The surface our binder covers is a patch of strands and surrounding loops, with aromatic, aliphatic and charged side chains close together. It belongs to an Excalibur calcium-binding domain-containing protein from Deinococcus, and our sequence may be just one domain of it.

Here is the target: MHRLIRPLLPLLLCGAAHATPAWVMPVTKLYPVPNQTSAPVRTLNARTALNLNRCYALWCDVQFGATRGWILRAAVNTTGDCRRLVPLGLKDLRRTEAAYHTSRDPNRNGVACEPMDRPLLGR

And here is the starting design, an 81-residue minibinder: QDNRLSYSSYDEEYADYVEFIQYGENDPTYRGMFKFSKKDLKKLLKLVKKGKKNPKKRKKVVKKIKKIFKKNGLAEFFELQ

Predicted complex (target, then binder):
């Protein structure tokens, strides 16, 4: 009868939530959903620090203090090279994006952190 | 700043949608943030498989994936309004 419940799912989730210091470069709106037509939760001053969970295409899931929300990827920067940036979804970065830097674009084609681990799906 | 990701081919665009779908399905931290219905998720997984088997059909597959993203409120991940 006394078989113990083993899954402590909350402990794993807590460990994953503290990953990556980041900042916004410009004044940036923080949204409750990844949609610019939603009312922003607040406006972040330029160079405001936050925690980056992960970017998905053009949007980043972030934690600012007690608030979890979404900001445009183009506003976000963090430290490190493309080995750090690509797993975070900071990849294929145009020159107009905050995370673009020439050190992240060695072939100087205007696209930083072209992903090396993208699946080869027929080309 | 650009309103959408720029792709040189439908193969690249297809690959990004596949990666996005796989993250939403496999990452326990972000599970549920991509609010596909169960029916639409099954359609997406079938479309991913079709595009993998038939690279020449990827333009059509990507168009269908985009319609499902729009239906589920996720179009702005790839194309800002």
């Amino acid at each position: 009868m006394h078989r113990l419940i083993r899954p402590l799912l909350p402990l794993l989730l807590c460990g994953a939530a503290h990953a990556t210091p980041a900042w916004v470069m410009p004044v940036t709106k923080l949204y409750p959903v990844p949609n610019q037509t939603s009312a922003p939760v607040r406006t972040l001053n330029a160079r405001t620090a936050l925690n980056l969970n992960r970017c998905y295409a053009l949007w980043c899931d972030v934690q600012f203090g007690a608030t979890r929300g979404w900001i445009l990827r183009a506003a976000v920067n963090t430290t490190g090279d493309c080995r750090r940036l690509v797993p975070l979804g900071l990849k294929d970065l145009r020159r107009t994006e905050a995370a673009y830097h020439t050190s992240r674009d060695p072939n100087r084609n205007g696209v930083a952190c072209e992903p090396m681990d993208r699946p080869l799906l027929g080309r | 700043q650009d309103n959408r990701l720029s792709y040189s081919s439908y193969d690249e665009e297809y690959a990004d949608y596949v990666e996005f779908i796989q993250y939403g399905e496999n990452d326990p931290t972000y599970r549920g943030m991509f609010k596909f219905s169960k029916k639409d998720l099954k359609k997406l997984l079938k479309l991913v498989k079709k595009g993998k088997k038939n690279p020449k059909k990827r333009k059509k597959v990507v168009k269908k994936i985009k319609k499902i993203f729009k239906k589920n409120g996720l179009a702005e991940f790839f194309e800002l309004q």

Every structure and outcome you will meet is a computed estimate, and none has been measured. Each mutant carries swaps in the binder and is compared with the working design, the best one so far.

We begin with p.Asp16Tyr and p.Met33Leu. Asp16, in the binder's first helix, forms a salt bridge with target Lys91, while Met33, in the second helix, rests on target Trp70. The prediction is a large loss. The mutant has no reliable placement on the target; losing the charge pair could matter, but so could the branched leucine.

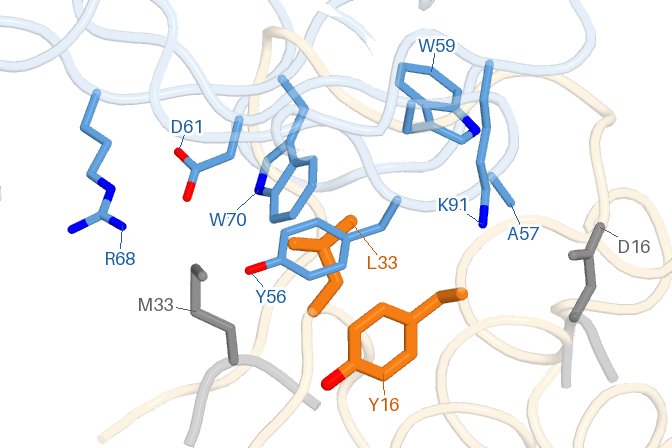
Swaps p.Asp16Tyr and p.Met33Leu, laid onto the earlier pose near target Lys91 and Trp70, with old side chains gray, new ones orange and target residues blue. In every panel, a dashed line is a polar contact in that particular model; only those that persist from model to model count as bonds in the text.

Next, p.Asp16Val comes with p.Thr29Ser, removing the same salt-bridging aspartate and a second-helix threonine that only grazes target Arg68. This mutant comes out far behind in the prediction, again with an uncertain pose. Removal of the acid is the shared feature, which makes it the suspect.

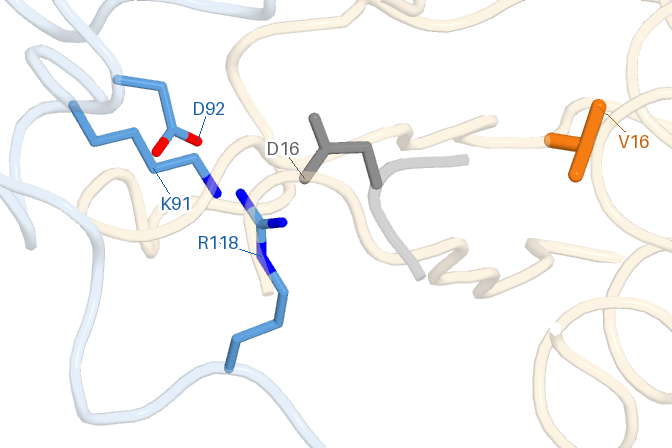
Swap p.Asp16Val, laid onto the earlier pose, with target Lys91, Asp92 and Arg118.

Now take p.Tyr30Gln and p.Arg58Phe. Tyr30, in the second helix, lies against target Asp61, and Arg58, in the fourth, against target Leu121. Predicted binding is essentially unchanged. Gln30 hydrogen-bonds to target Arg68 and leans on it, while Phe58 finds no steady partner, so a new contact may offset those given up.

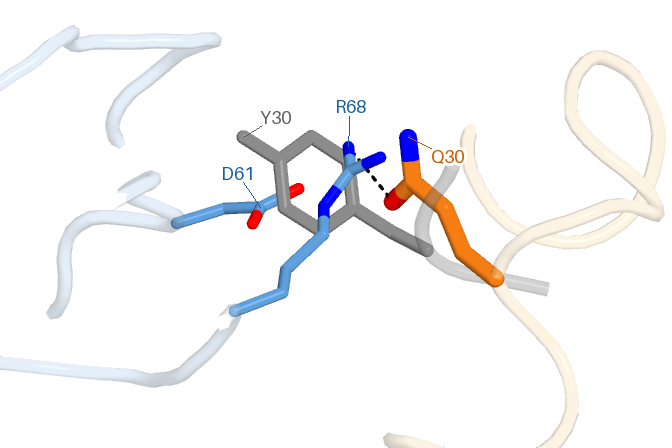
Swap p.Tyr30Gln with target Asp61 and Arg68, the old binder laid onto the new pose.

The pair p.Leu5Val and p.Ala15Trp alters a loop leucine that sits on target Ala57 and Leu58, and a first-helix alanine that brushes target Leu121. The prediction is a draw. Val5 keeps both partners, so a smaller hydrophobic group seems sufficient, and Trp15 reaches target Arg118 without evident benefit.

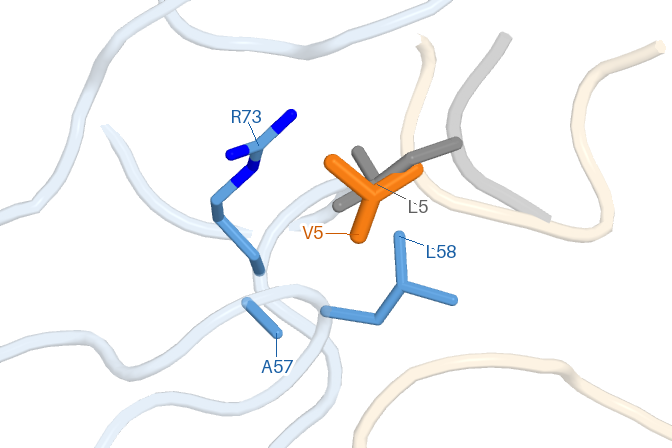
Swap p.Leu5Val with target Ala57, Leu58 and Arg73.

With p.Leu5Met and p.Arg58Glu, we revisit the binder residues covering target Ala57 and Leu58, and target Leu121. Together these swaps are expected to hurt. No dependable pose emerges. Since an earlier mutant tolerates losing Arg58, the trouble may be the added negative charge or the more flexible methionine.

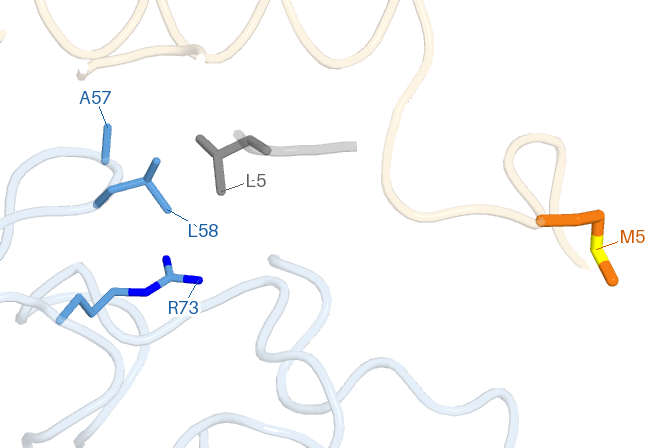
Swap p.Leu5Met, laid onto the earlier pose, with target Ala57, Leu58 and Arg73.

Consider p.Met33Tyr with p.Glu76Asp. Met33 touches target Trp70. Glu76, in the binder's tail loop, lies along target Gln36 and hydrogen-bonds to its backbone, while its own backbone bonds to target Trp59. The result is a predicted loss, with the binder's placement unresolved. Aspartate may be too short to reach, or tyrosine too bulky.

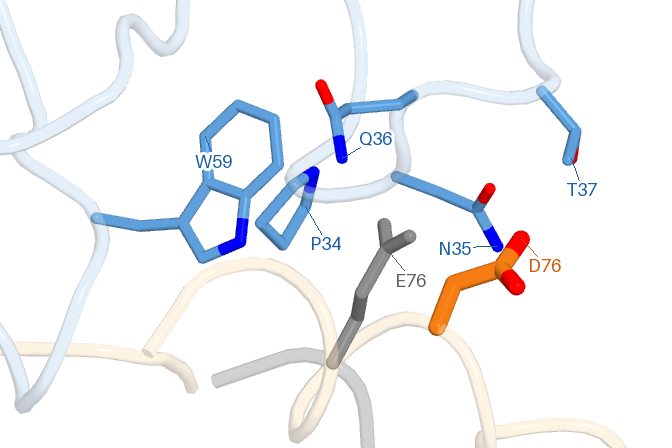
Swap p.Glu76Asp, laid onto the earlier pose, with target Asn35, Gln36 and Trp59.

Then come p.Gly24Val in the first helix and p.Phe34Met in the second, where neither original residue holds a steady target contact. This mutant comes out ahead in the prediction. Met34 settles against target Val33, Pro34 and Trp70, perhaps because a flexible chain fits where a rigid ring cannot. Val24 makes no lasting contact, though it could help indirectly. Both swaps enter the working design.

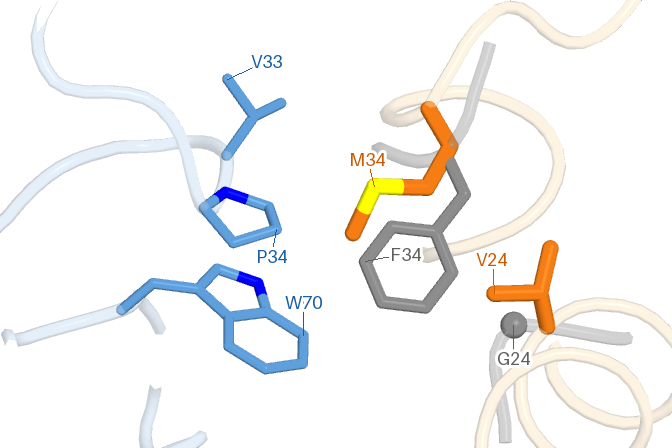
Swaps p.Phe34Met and p.Gly24Val with target Val33, Pro34 and Trp70, the old binder laid onto the new pose.

Our next mutant combines p.Asp16Pro and p.Gly73Ser. Asp16 pairs with target Lys91, and the backbone of Gly73, in the tail loop, hydrogen-bonds to target Asn35. Predicted binding falls sharply, and the pose is unreliable. Proline removes the acid and can disrupt a helix, while serine may restrict a turn that needs glycine's freedom.

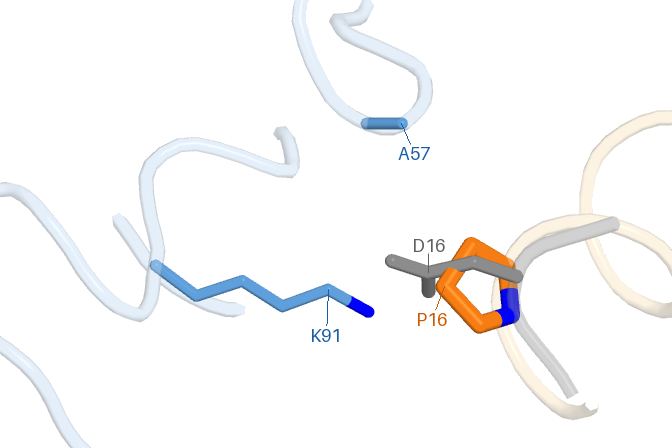
Swap p.Asp16Pro with target Ala57 and Lys91.

A single swap, p.Tyr7Arg, replaces a loop tyrosine that just skims target Ala57. It is expected to hurt badly, leaving no trustworthy pose. So light a contact does not explain this; the ring may support the binder's own structure.

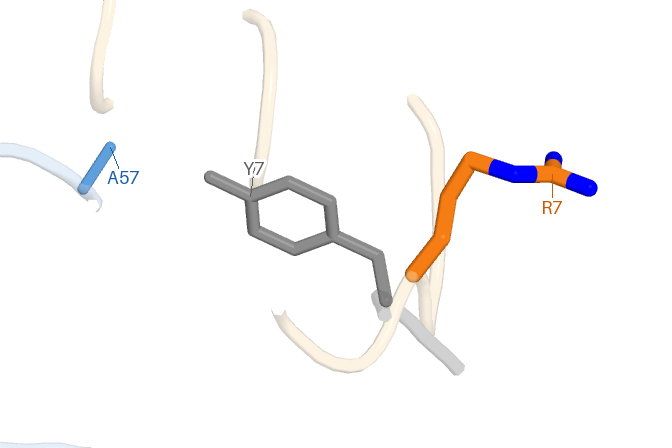
Swap p.Tyr7Arg with target Ala57.

Turn to p.Tyr30Leu and p.Ala75Gly. In the working design, Tyr30 hydrogen-bonds to target Asp61 and Arg68 and presses against both, as well as Trp70. Ala75, in the tail, has no steady partner. We get a predicted gain. Leu30 keeps the packing against target Arg68 and Trp70, suggesting that the hydroxyl is dispensable. Gly75 shows no steady contact here but may let the loop relax. Both are carried forward, and we cannot divide the credit.

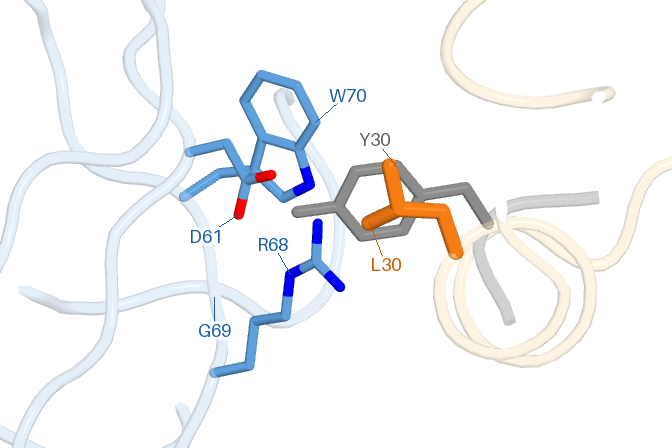
Swap p.Tyr30Leu with target Asp61, Arg68 and Trp70.

Next are p.Glu12Lys and p.Met34Leu. Glu12, in the first helix, forms a salt bridge with target Arg118, and Met34 covers target Val33, Pro34 and Trp70. The mutant comes out behind in the prediction. Lys12 pairs with target Asp92 instead, and Leu34 no longer reaches Trp70. Binder Phe77 gains target Trp59, but binder Leu5 and Met33 lose their packing. Either the charge reversal or leucine's shorter reach could loosen the fit.

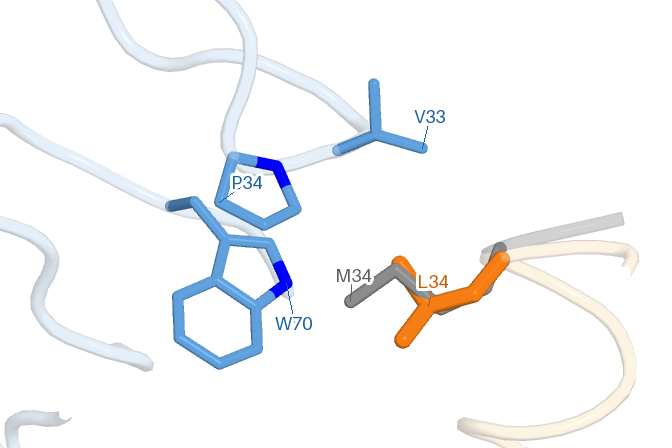
Swap p.Met34Leu with target Val33, Pro34 and Trp70.

In the first helix, p.Tyr14Phe changes a residue currently without steady target contact, and p.Asp16Glu lengthens the partner of target Lys91. The prediction hardly moves. Phe14 stays disengaged, while Glu16 keeps the salt bridge and adds a hydrogen bond to the backbone of target Ala57. Packing improves elsewhere, but binder Glu76 releases target Gln36, so the changes may cancel.

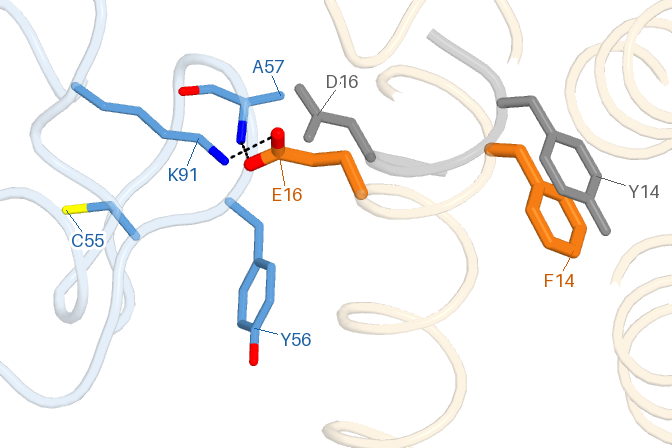
Swaps p.Asp16Glu and p.Tyr14Phe with target Tyr56, Ala57 and Lys91.

Now p.Phe20Tyr joins p.Glu79Asp. Phe20, in the first helix, nestles against target Tyr56 and Trp70, and Glu79, in the tail, grazes target Leu58. A large loss is predicted. Tyr20 keeps both aromatic neighbours and Asp79 has no steady contact, but the binder shifts, losing hydrogen bonds from its Glu76 to target Gln36. The added hydroxyl may be hard to accommodate, although the tail swap could also be responsible.

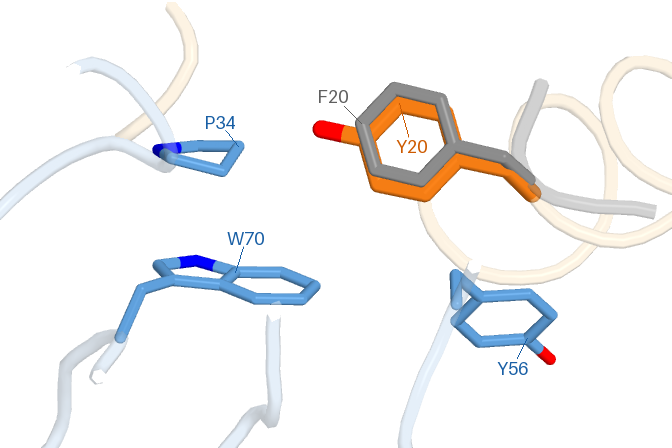
Swap p.Phe20Tyr with target Pro34, Tyr56 and Trp70.

With p.Glu12Leu and p.Met33Glu, we replace the partner of target Arg118 and a methionine now resting on target Pro32. This mutant falls far behind in the prediction and has no convincing pose. It removes a charge pair and puts a charge at a nonpolar contact, and either could be costly.

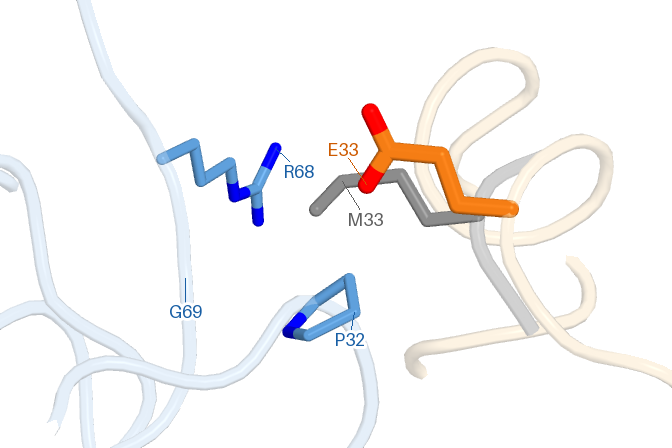
Swap p.Met33Glu with target Pro32, Arg68 and Gly69.

Here is p.Asp16Glu alone, at the residue that bridges to target Lys91. It is expected neither to help nor to hurt. Glu16 hydrogen-bonds to the backbone of target Ala57, this time without the salt bridge. That refines our suspicion: an acid seems to suit this position, but it need not pair with Lys91.

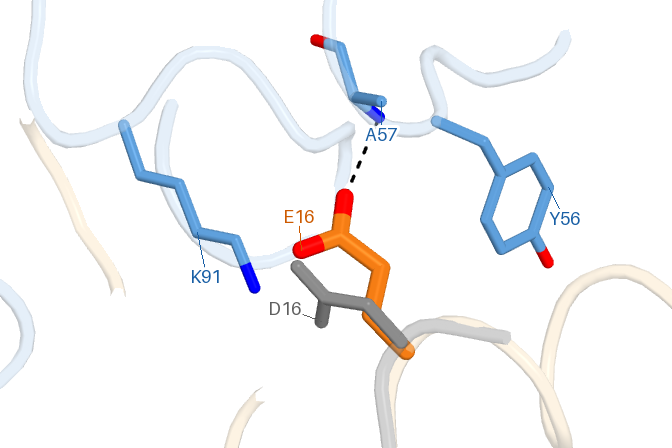
Swap p.Asp16Glu with target Tyr56, Ala57 and Lys91.

Take p.Gln1His and p.Phe77Tyr. Gln1, at the binder's tip, has no steady contact. Phe77, in the tail, sits among target Pro34, Tyr56 and Ala57 and shares a backbone hydrogen bond with target Leu58. The predicted loss is large. His1 remains free, while Tyr77 trades target Ala57 for Trp59 and loses the backbone bond. Binder Asp16 also lets go of target Lys91. The hydroxyl probably displaces the tail, though it is not tested alone.

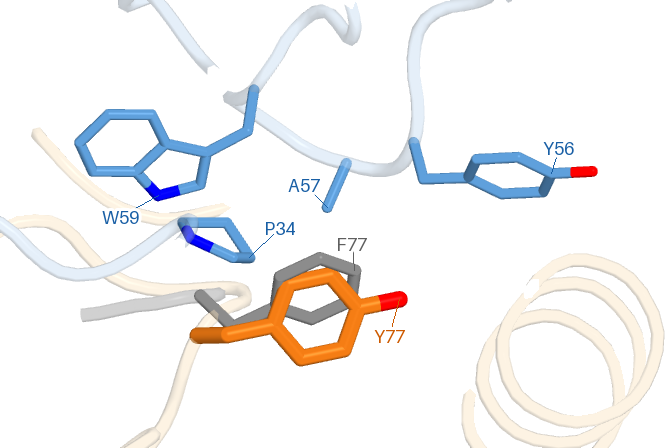
Swap p.Phe77Tyr with target Pro34, Tyr56, Ala57 and Trp59.

One position along, p.Phe78Val replaces a ring that only brushes target Leu58. This mutant comes out far ahead in the prediction. Val78 itself merely skims target Ala57 and Leu58, but binder Phe20 now reaches target Pro34, and binder Tyr23 lies against target Arg54 and Trp70, giving up its hydrogen bond to Arg68. Less bulk may let the first helix seat more closely. The working design takes this swap.

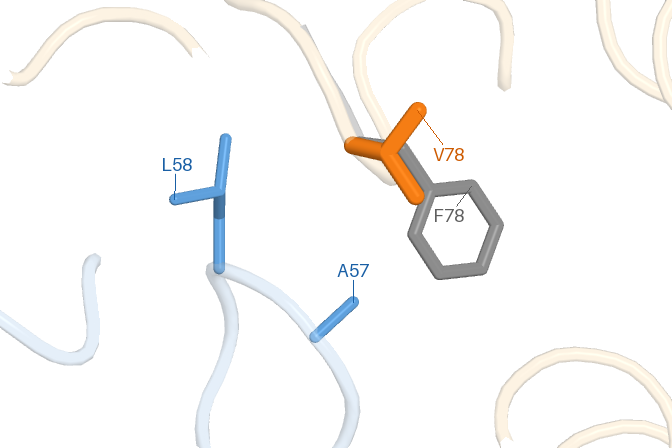
Swap p.Phe78Val with target Ala57 and Leu58.

Then we have p.Asp27Gln and p.Glu79Phe. Asp27, in the loop after the first helix, forms a salt bridge with target Arg68, and Glu79 lightly touches target Leu58. The pair is expected to hurt substantially. Gln27 keeps only a hydrogen bond to Arg68, Phe79 finds no steady partner, and binder Tyr23 and Leu30 both leave target Trp70. The charge pair may anchor this region, but position 79 has also changed in another large predicted loss.

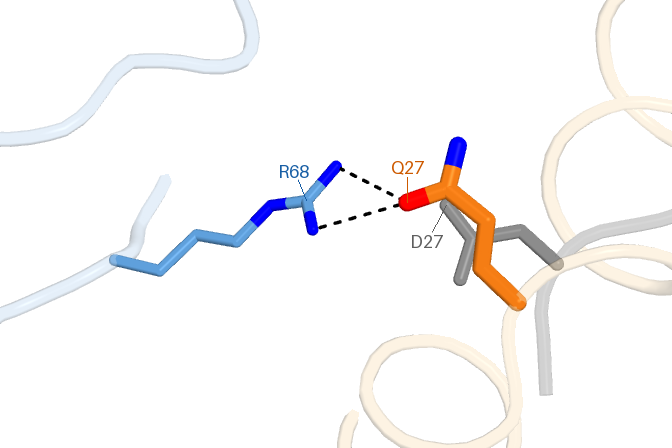
Swap p.Asp27Gln with target Arg68.

The best design overall therefore carries p.Gly24Val, p.Tyr30Leu, p.Phe34Met, p.Ala75Gly and p.Phe78Val. It is far ahead of the start in the prediction, with a confidently modelled interface.

Its sequence is: QDNRLSYSSYDEEYADYVEFIQYVENDPTLRGMMKFSKKDLKKLLKLVKKGKKNPKKRKKVVKKIKKIFKKNGLGEFVELQ

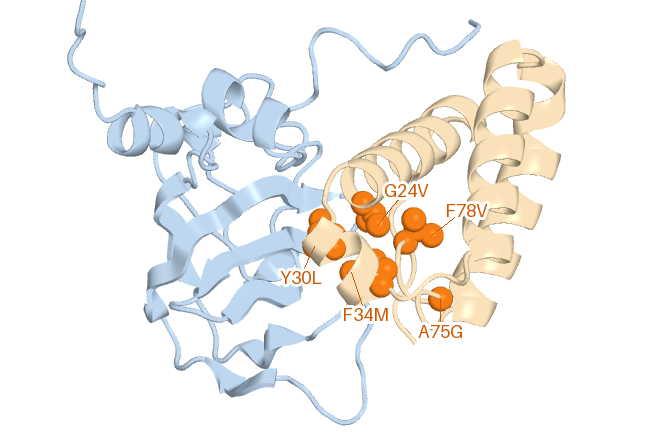
The final complex, with the target pale blue, the binder pale orange and side chains that differ from the start as orange spheres.

So what does this target want? The predictions favor close hydrophobic packing over its Val33, Pro34, Tyr56 and Trp70, supplied by binder Phe20, Tyr23, Leu30, Met34 and Phe77, with Met33 on target Pro32. They favor aliphatic side chains at binder positions 5 and 80 against target Leu58, and compact valine over phenylalanine at 78, the only predicted gain isolated to one swap. The binder's tail supplies hydrogen bonds, from Gly73, Gly75 and Glu76 to target Asn35, and from Phe77 to the backbone of target Leu58. Acids are favored at binder positions 12, 16 and 27, facing target Arg118, Lys91 and Arg68, with either aspartate or glutamate at 16.

The predictions argue against removing those acids, adding a hydroxyl at 20 or 77, shortening Glu76, or replacing Met33 or Glu79, though all these warnings come from paired swaps. The one that stands alone is against arginine in place of binder Tyr7, a residue that hardly touches the target.